Substitutions in a nanobody against a Roadblock/LAMTOR2 domain protein

The target is a Roadblock/LAMTOR2 domain-containing protein from unclassified candidate division Zixibacteria.

Target sequence: MLAVKQDKKENKFQNALEYLGEYRGVKGAVIFDIEGLVVGYLSRDGFDAEIFSPLVLLMHDNINAIMKRLGEKPAQSIVVKNPDSWITVIRIGNLVLVVNADNKTDELLKVRIGQAVDMIETHLRDKYPLLVK

Starting nanobody, numbered sequentially rather than by an antibody scheme: QVQLVESGGGLVQPGGSLRLSCAASGFTFSDYSMNWYRQVPGQGLEWVTSISSRGRTLYADSVKGRFTVSRDNPKSTVSLQMNSLKPEDTGVYYCMANDEDNYLLKHWGQGTQVTVSS

Predicted starting complex, target first:
């Protein structure tokens, strides 16, 4: 009998995403792995994770290919700002967290992102200790 | 070089109060959020409260209204006033500094024991 369904991944990672969503300025957030598997997402106010995830993965992969050609380590984080939005991309072990927020965000969102990163890191360490060293 | 030192823990009766302090050195304190976590033996860390670099605060539901976090940037200290303490508040309390632009950059203290028991 399978006791392990998507609940294990969704509960802990989804808790981090829902925590971020408590901040009003968050339009959406997604967690995916570096091979493209979406682990969880939060959508609000027209955020489309099916469009956003493959485009952010493409950006992430291209930046990391550039970093490799420069002899540098993979990007730890990427921040993109335009007049209406703020996109933060954070690599956490073999996962990528993306937070999309409006331009009215402040340092409390940064605190919440740090907490979400902690929740994700802790879950990875507890469930997949070989992936987070 | 980088150091966070918690103090102020101890034994207190239910309903009592304690004030924890965390002294920081070796980094630019005003660039960091300051965070309190607690650990019950045999369990993972539980977030308690955070205070942003600009002094804005967040609290876990279980402590809201009873605990107050504050920071003194010139002195590089963060304090946690804990009132109306309950036995479930028992644990080792850690302060943690988290860079507000590099979310993976964290500094942890070594902890101070708080025991709430009659």
């Amino acid at each position: 009998m399978l006791a392990v369904k998507q609940d294990k991944k969704e509960n802990k990672f989804q808790n981090a995403l829902e925590y971020l969503g408590e901040y009003r300025g968050v339009k959406g957030a997604v967690i995916f792995d570096i091979e493209g598997l979406v682990v969880g997402y939060l959508s609000r106010d027209g955020f489309d994770a099916e469009i956003f995830s493959p485009l952010v993965l493409l950006m992430h992969d291209n930046i990391n290919a550039i970093m490799k050609r420069l002899g540098e380590k993979p990007a730890q984080s990427i921040v993109v700002k335009n007049p209406d939005s703020w996109i933060t991309v954070i690599r956490i072990g073999n996962l990528v967290l993306v937070v999309n927020a409006d331009n009215k965000t402040d340092e409390l969102l940064k605190v919440r992102i740090g907490q979400a990163v902690d929740m994700i890191e802790t879950h990875l360490r507890d469930k997949y200790p070989l992936l987070v060293k | 070089q980088v150091q966070l030192v918690e103090s102020g823990g101890g034994l207190v009766q239910p309903g009592g109060s304690l004030r924890l302090s965390c002294a920081a050195s070796g980094f630019t304190f005003s660039d960091y959020s300051m965070n309190w976590y607690r650990q019950v033996p045999g369990q993972g860390l539980e977030w308690v409260t955070s205070i942003s670099s600009r002094g804005r605060t967040l609290y876990a539901d279980s402590v809201k209204g009873r605990f107050t976090v504050s920071r003194d940037n010139p002195k590089s200290t963060v304090s946690l006033q804990m009132n109306s303490l309950k036995p479930e508040d028992t644990g080792v309390y850690y302060c943690m500094a988290n860079d507000e632009d590099n979310y993976l950059l964290k500094h942890w203290g070594q902890g101070t024991q708080v025991t709430v028991s009659s």

All structures and binding effects here, however plausible, are computed rather than measured.

1. What does p.Asn102Thr in CDR3 do to the starting design? Result: Predicted binding is reduced, so the start remains the running best. Threonine rests against target Gln76, which asparagine only grazed. Next door, binder Asp101 gains a backbone hydrogen bond to target Ser77 but loses its salt bridge to target Lys110, possibly a poor trade.

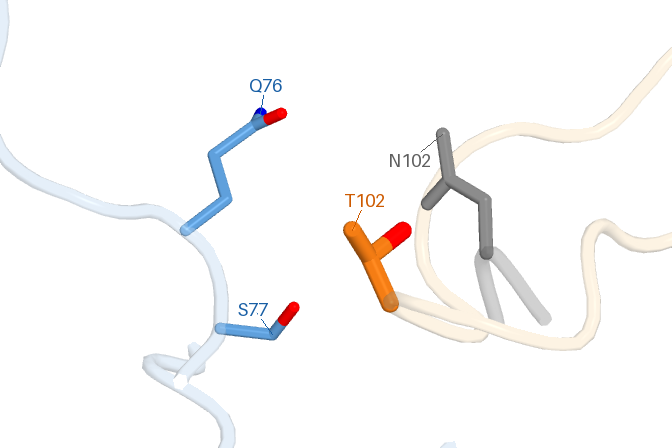
Close-up of p.Asn102Thr, with the old side chain gray, the new one orange, and target Gln76 and Ser77 blue. Dashes in these pictures mark polar contacts in a single prediction; some don't hold up in repeat predictions, and the text doesn't count them.

2. How does p.Glu100Trp in CDR3 fare? Result: Predicted affinity is much lower. Glutamate lay against target Lys110, and the mutant cannot be placed reliably. A small acidic group may suit that positive neighbor better than a bulky ring does.

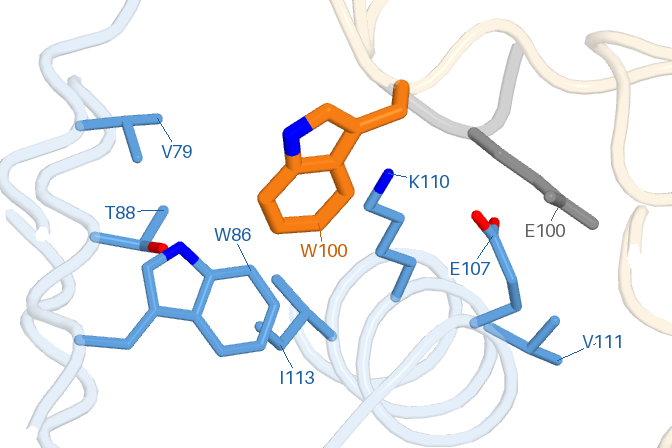
p.Glu100Trp among target residues including Trp86, Glu107 and Lys110.

3. What follows from p.Tyr103Pro in CDR3? Result: Predicted binding is improved, and this mutant becomes the running best. Proline keeps tyrosine's contacts with target Ile90 and Ile113, leaves Lys110 and Gly114, and reaches Val117. Binder Leu104 now meets target Ile90 too. The compact, rigid ring probably fits this hydrophobic patch between strand and helix.

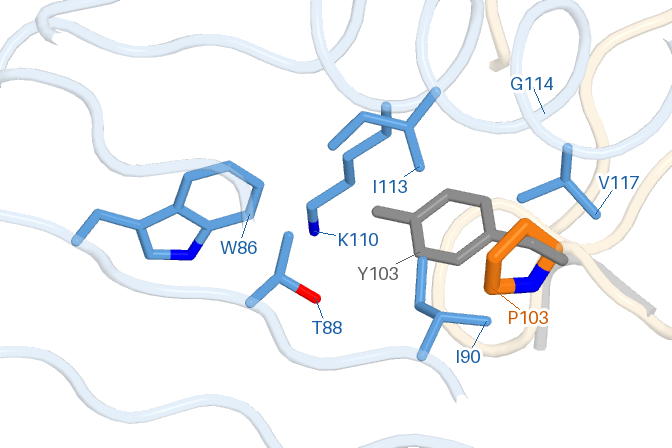
p.Tyr103Pro among target residues including Ile90, Ile113 and Val117.

4. What is the effect of p.Lys106Ser in CDR3? Result: Predicted binding is far weaker. In the running best, lysine only brushes target Gly114, Asp118 and Glu121, and the mutant has no dependable modelled position. Such light contacts explain little, though a positive charge near two acids may matter.

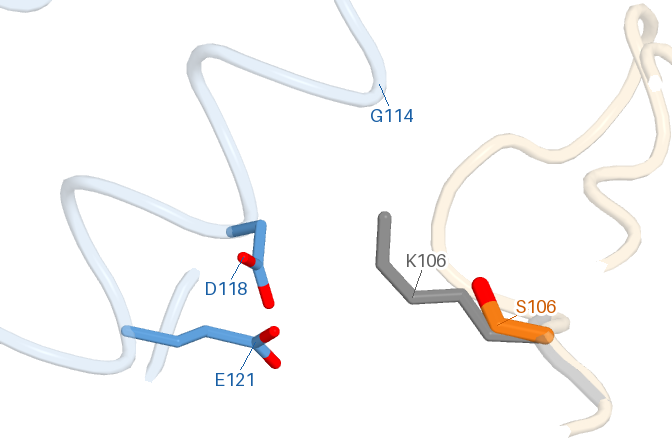
p.Lys106Ser laid onto the earlier design's pose, with target Gly114, Asp118 and Glu121.

5. How does p.Ser53Met in CDR2 compare? Result: It is expected to reduce affinity sharply. Serine sits at the fringe of target Glu107, and how the mutant would sit is uncertain. The loop may have little room for a longer side chain.

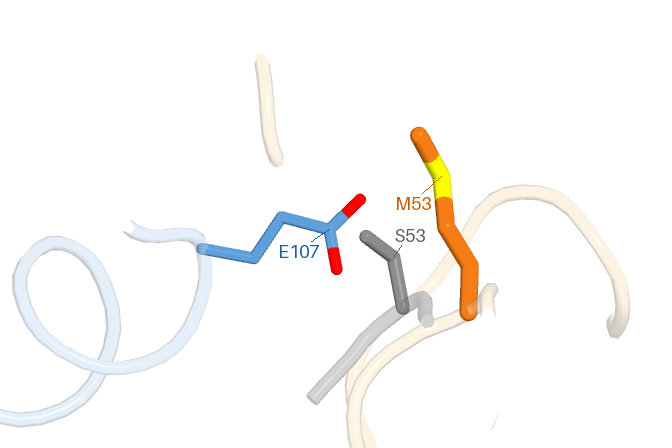
p.Ser53Met beside target Glu107.

6. What happens with p.Ser50Val in CDR2? Result: Predicted binding is essentially unchanged, and serine stays. Serine skims target Val111 and Gln115, whereas valine settles against Val111, as does binder Glu100. The added nonpolar contact appears tolerated but brings no clear benefit.

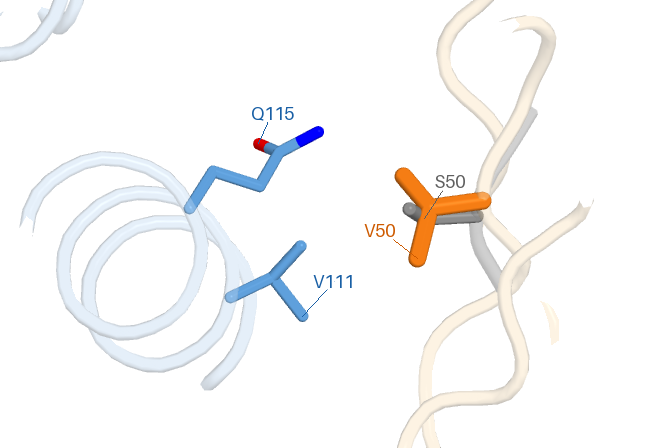
p.Ser50Val with target Val111 and Gln115.

7. What do p.Ser52Gly in CDR2 and p.Leu104Lys in CDR3 do together? Result: The double mutant is inferior by the score. Glycine loses serine's hydrogen bond to target Glu107, although binder residues 53 to 55 form new ones to it. Lysine exchanges leucine's packing against target Gln76 and Ile90 for a salt bridge to Glu121, and binder Pro103 leaves target Ile113. Neither substitution can be blamed alone.

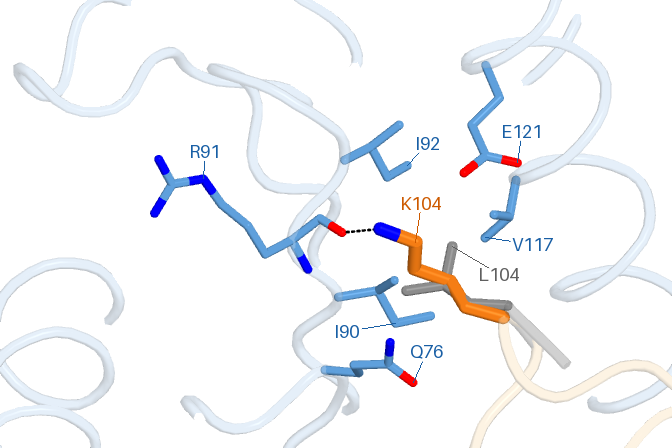
p.Leu104Lys among target residues including Gln76, Ile90 and Glu121.

8. How does p.Asn98Leu in CDR3 fare? Result: Predicted affinity is lower. Leucine presses on target Gly114, which asparagine scarcely reached, and binder Lys106 gains a salt bridge to target Glu121. These gains do not explain the decline; perhaps the site prefers a polar group.

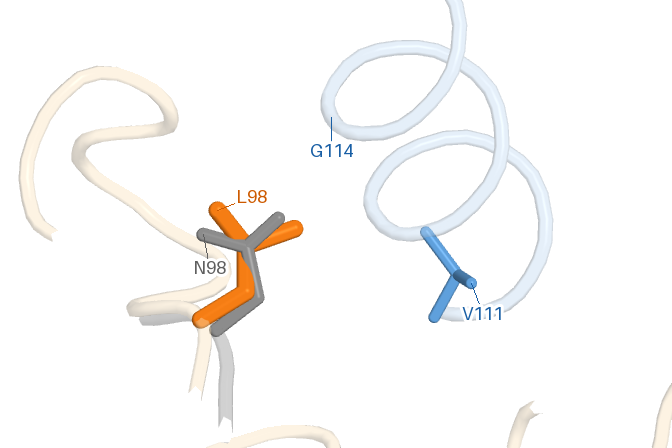
p.Asn98Leu with target Val111 and Gly114.

9. What does p.Ser53Asn in CDR2 do? Result: Predicted binding is greatly reduced. Both side chains make only glancing contact with target Glu107, so the interface offers no explanation. Since methionine also fares badly, the loop's own shape may depend on a small residue here.

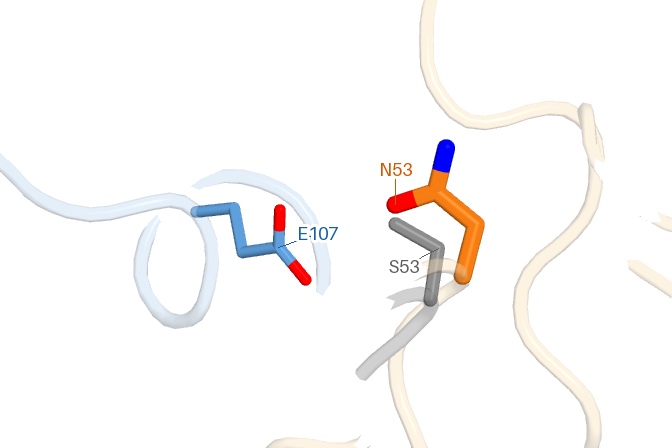
p.Ser53Asn beside target Glu107.

10. What comes of combining p.Thr57Ala in CDR2 with p.Asn102Gln in CDR3? Result: Predicted binding is stronger, and both join Pro103 in the running best. Position 57 has no lasting target contact either way, and glutamine gives up the hydrogen bond that asparagine now made to target Gln76. Elsewhere, binder Arg56 gains a salt bridge to target Glu107, and binder Leu104 reaches target Glu121. The benefit seems indirect and cannot be assigned to either substitution.

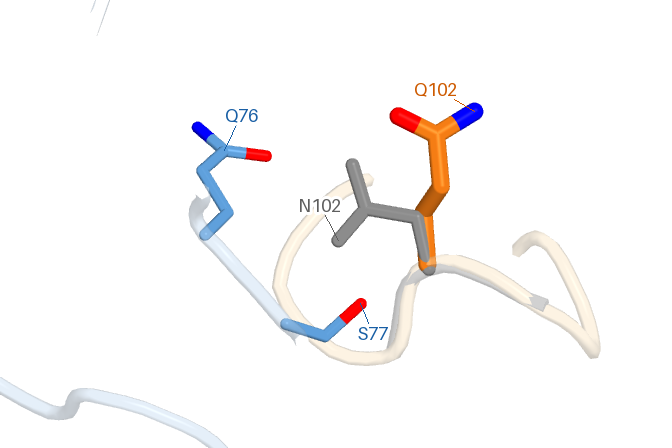
p.Asn102Gln with target Gln76 and Ser77.

11. What is the effect of p.Arg56Lys in CDR2? Result: It is expected to reduce affinity. Lysine still lies against target Leu108 but lacks arginine's salt bridges to Asp106 and Glu107. Binder Ser52 and Glu100 also lose hold of target Glu107, despite new CDR3 contacts elsewhere. Arginine's broad guanidinium group probably spans these acids in a way that a single amine cannot.

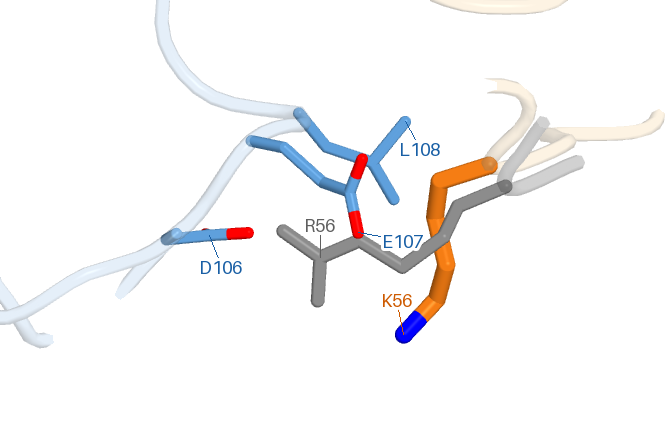
p.Arg56Lys with target Asp106, Glu107 and Leu108.

12. How does p.Leu104Pro in CDR3 compare? Result: Predicted binding is weaker. Proline keeps leucine's contacts with target Gln76, Ile90 and Val117 but not Glu121, which pairs with binder Lys106. The salt bridge from binder Arg56 to target Glu107 disappears, as does the hydrogen bond from binder Lys106 to target Gly114. A second consecutive proline may shift how the nanobody sits.

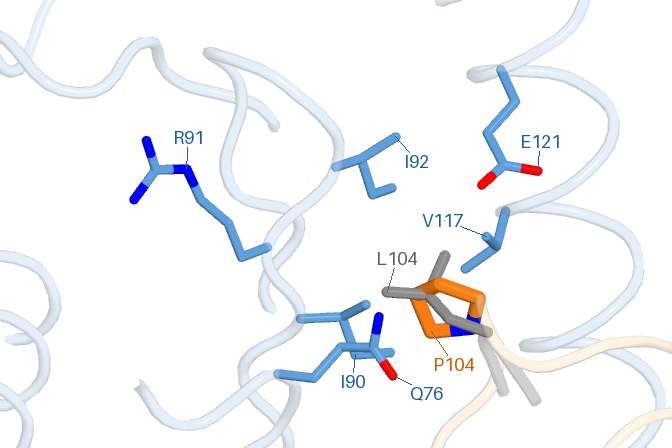
p.Leu104Pro among target residues including Gln76, Ile90, Val117 and Glu121.

13. What follows from p.Ser50Asn in CDR2? Result: Predicted affinity is far lower. Asparagine lies closer against target Val111 than serine did, while binder Leu58 leaves target Leu108 and binder Lys106 loses its bond to target Gly114. Valine was tolerated here, which suggests that a longer, polar group is ill suited to this nonpolar spot.

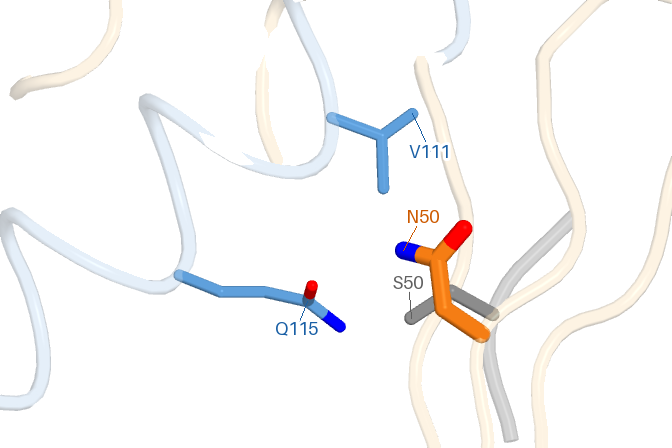
p.Ser50Asn with target Val111 and Gln115.

14. What happens with p.Arg54Pro in CDR2? Result: The mutant is inferior by the score. Proline rests on target Glu107 as arginine did, but that glutamate loses its hydrogen bond from binder Ser52 and its contact with binder Glu100. Proline's restricted backbone may distort the loop around it.

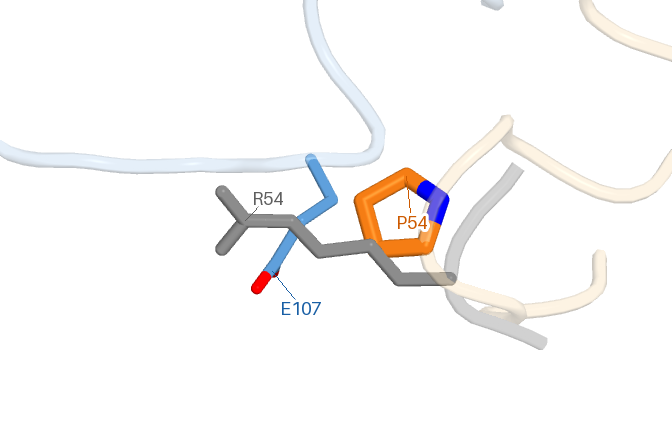
p.Arg54Pro beside target Glu107.

15. How does p.Ser52Thr in CDR2 fare? Result: Predicted binding is much weaker. Threonine preserves serine's hydrogen bond and packing with target Glu107 and adds contacts with Leu108 and Val111. No lost contact accounts for the drop, though the extra methyl group could crowd a tight site.

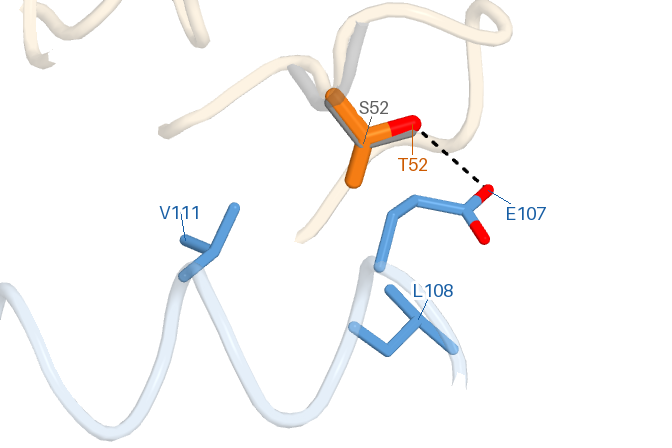
p.Ser52Thr with target Glu107, Leu108 and Val111.

16. What does p.Leu104Gln in CDR3 do? Result: Predicted binding is reduced. Glutamine hydrogen-bonds to the backbone of target Gln76 and Arg91, replacing leucine's packing against Gln76, Ile90, Val117 and Glu121. Among other shifts, binder Arg56 loses its salt bridge to target Glu107. The polar bonds apparently do not repay what is lost.

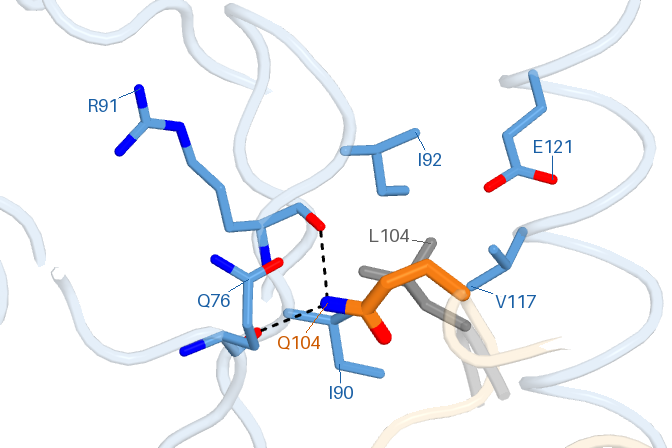
p.Leu104Gln among target residues including Gln76, Ile90, Arg91 and Val117.

17. How does p.Arg54Lys in CDR2 compare? Result: Predicted affinity is about the same, and arginine stays. Either side chain leans on target Glu107, so a flexible, positive residue seems sufficient here, unlike at binder position 56.

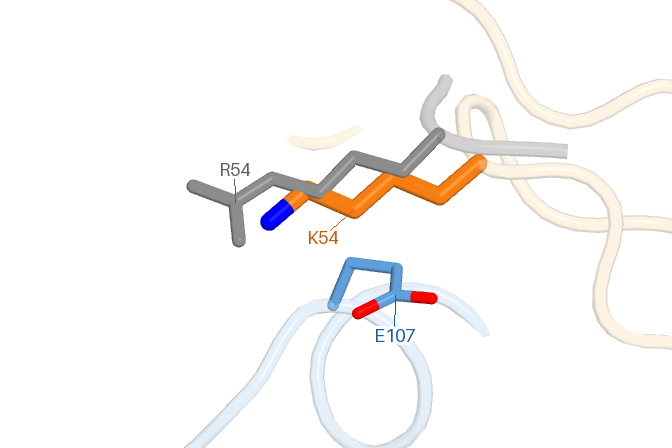
p.Arg54Lys beside target Glu107.

18. What is the effect of p.Asn98Arg in CDR3? Result: It is expected to enhance affinity and enters the running best. Where asparagine grazed target Gly114, arginine lies against it, hydrogen-bonds to its backbone and forms a salt bridge with target Asp118. Binder Lys106 also pairs with target Glu121, although binder Pro103 and Leu104 each shed some hydrophobic contact. Leucine also covered target Gly114, without benefit, so arginine's reach and charged tip probably make the difference.

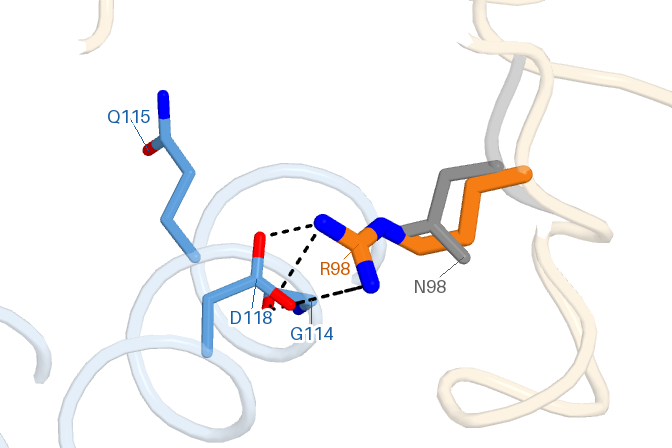
p.Asn98Arg with target Gly114, Gln115 and Asp118.

The best design overall carries p.Thr57Ala, p.Asn98Arg, p.Asn102Gln and p.Tyr103Pro. Its predicted binding is far stronger than the starting design's, and its interface is modelled with confidence.

Final sequence: QVQLVESGGGLVQPGGSLRLSCAASGFTFSDYSMNWYRQVPGQGLEWVTSISSRGRALYADSVKGRFTVSRDNPKSTVSLQMNSLKPEDTGVYYCMARDEDQPLLKHWGQGTQVTVSS

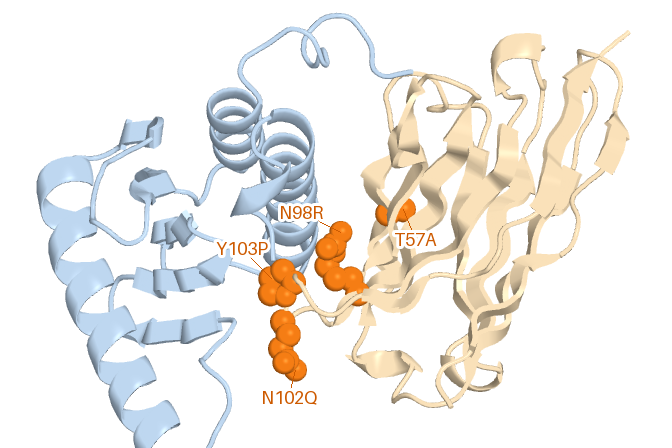
The whole final complex, with the target pale blue, the binder pale orange and the side chains that differ from the start as orange spheres.

The predictions favor a binder that matches the charges in and beside the target helix running from Glu107 to Glu121. At one end, binder Arg56 pairs with target Asp106, binder Ser52 hydrogen-bonds to target Glu107, and binder position 54 accepts arginine or lysine. Acidic binder Glu100 and Asp101 meet target Lys110. At the other end, binder Arg98 and Lys106 engage target Asp118, with the lysine also reaching Glu121. The binder's framework adds Tyr37 at target Asp118 and Trp47 at target Gln115, though neither was varied.

For packing, the predictions favor binder Pro103 against target Ile90 and Val117, with leucine at binder position 104, while binder Leu58 covers target Leu108 and Val111. They disfavor enlarging binder Ser52 or Ser53, asparagine at 50, leucine at 98, proline at 54 or 104, glutamine at 104, lysine at 56, and the uncharged replacements tried at 100 and 106. Extra contacts alone do not reliably improve predicted binding.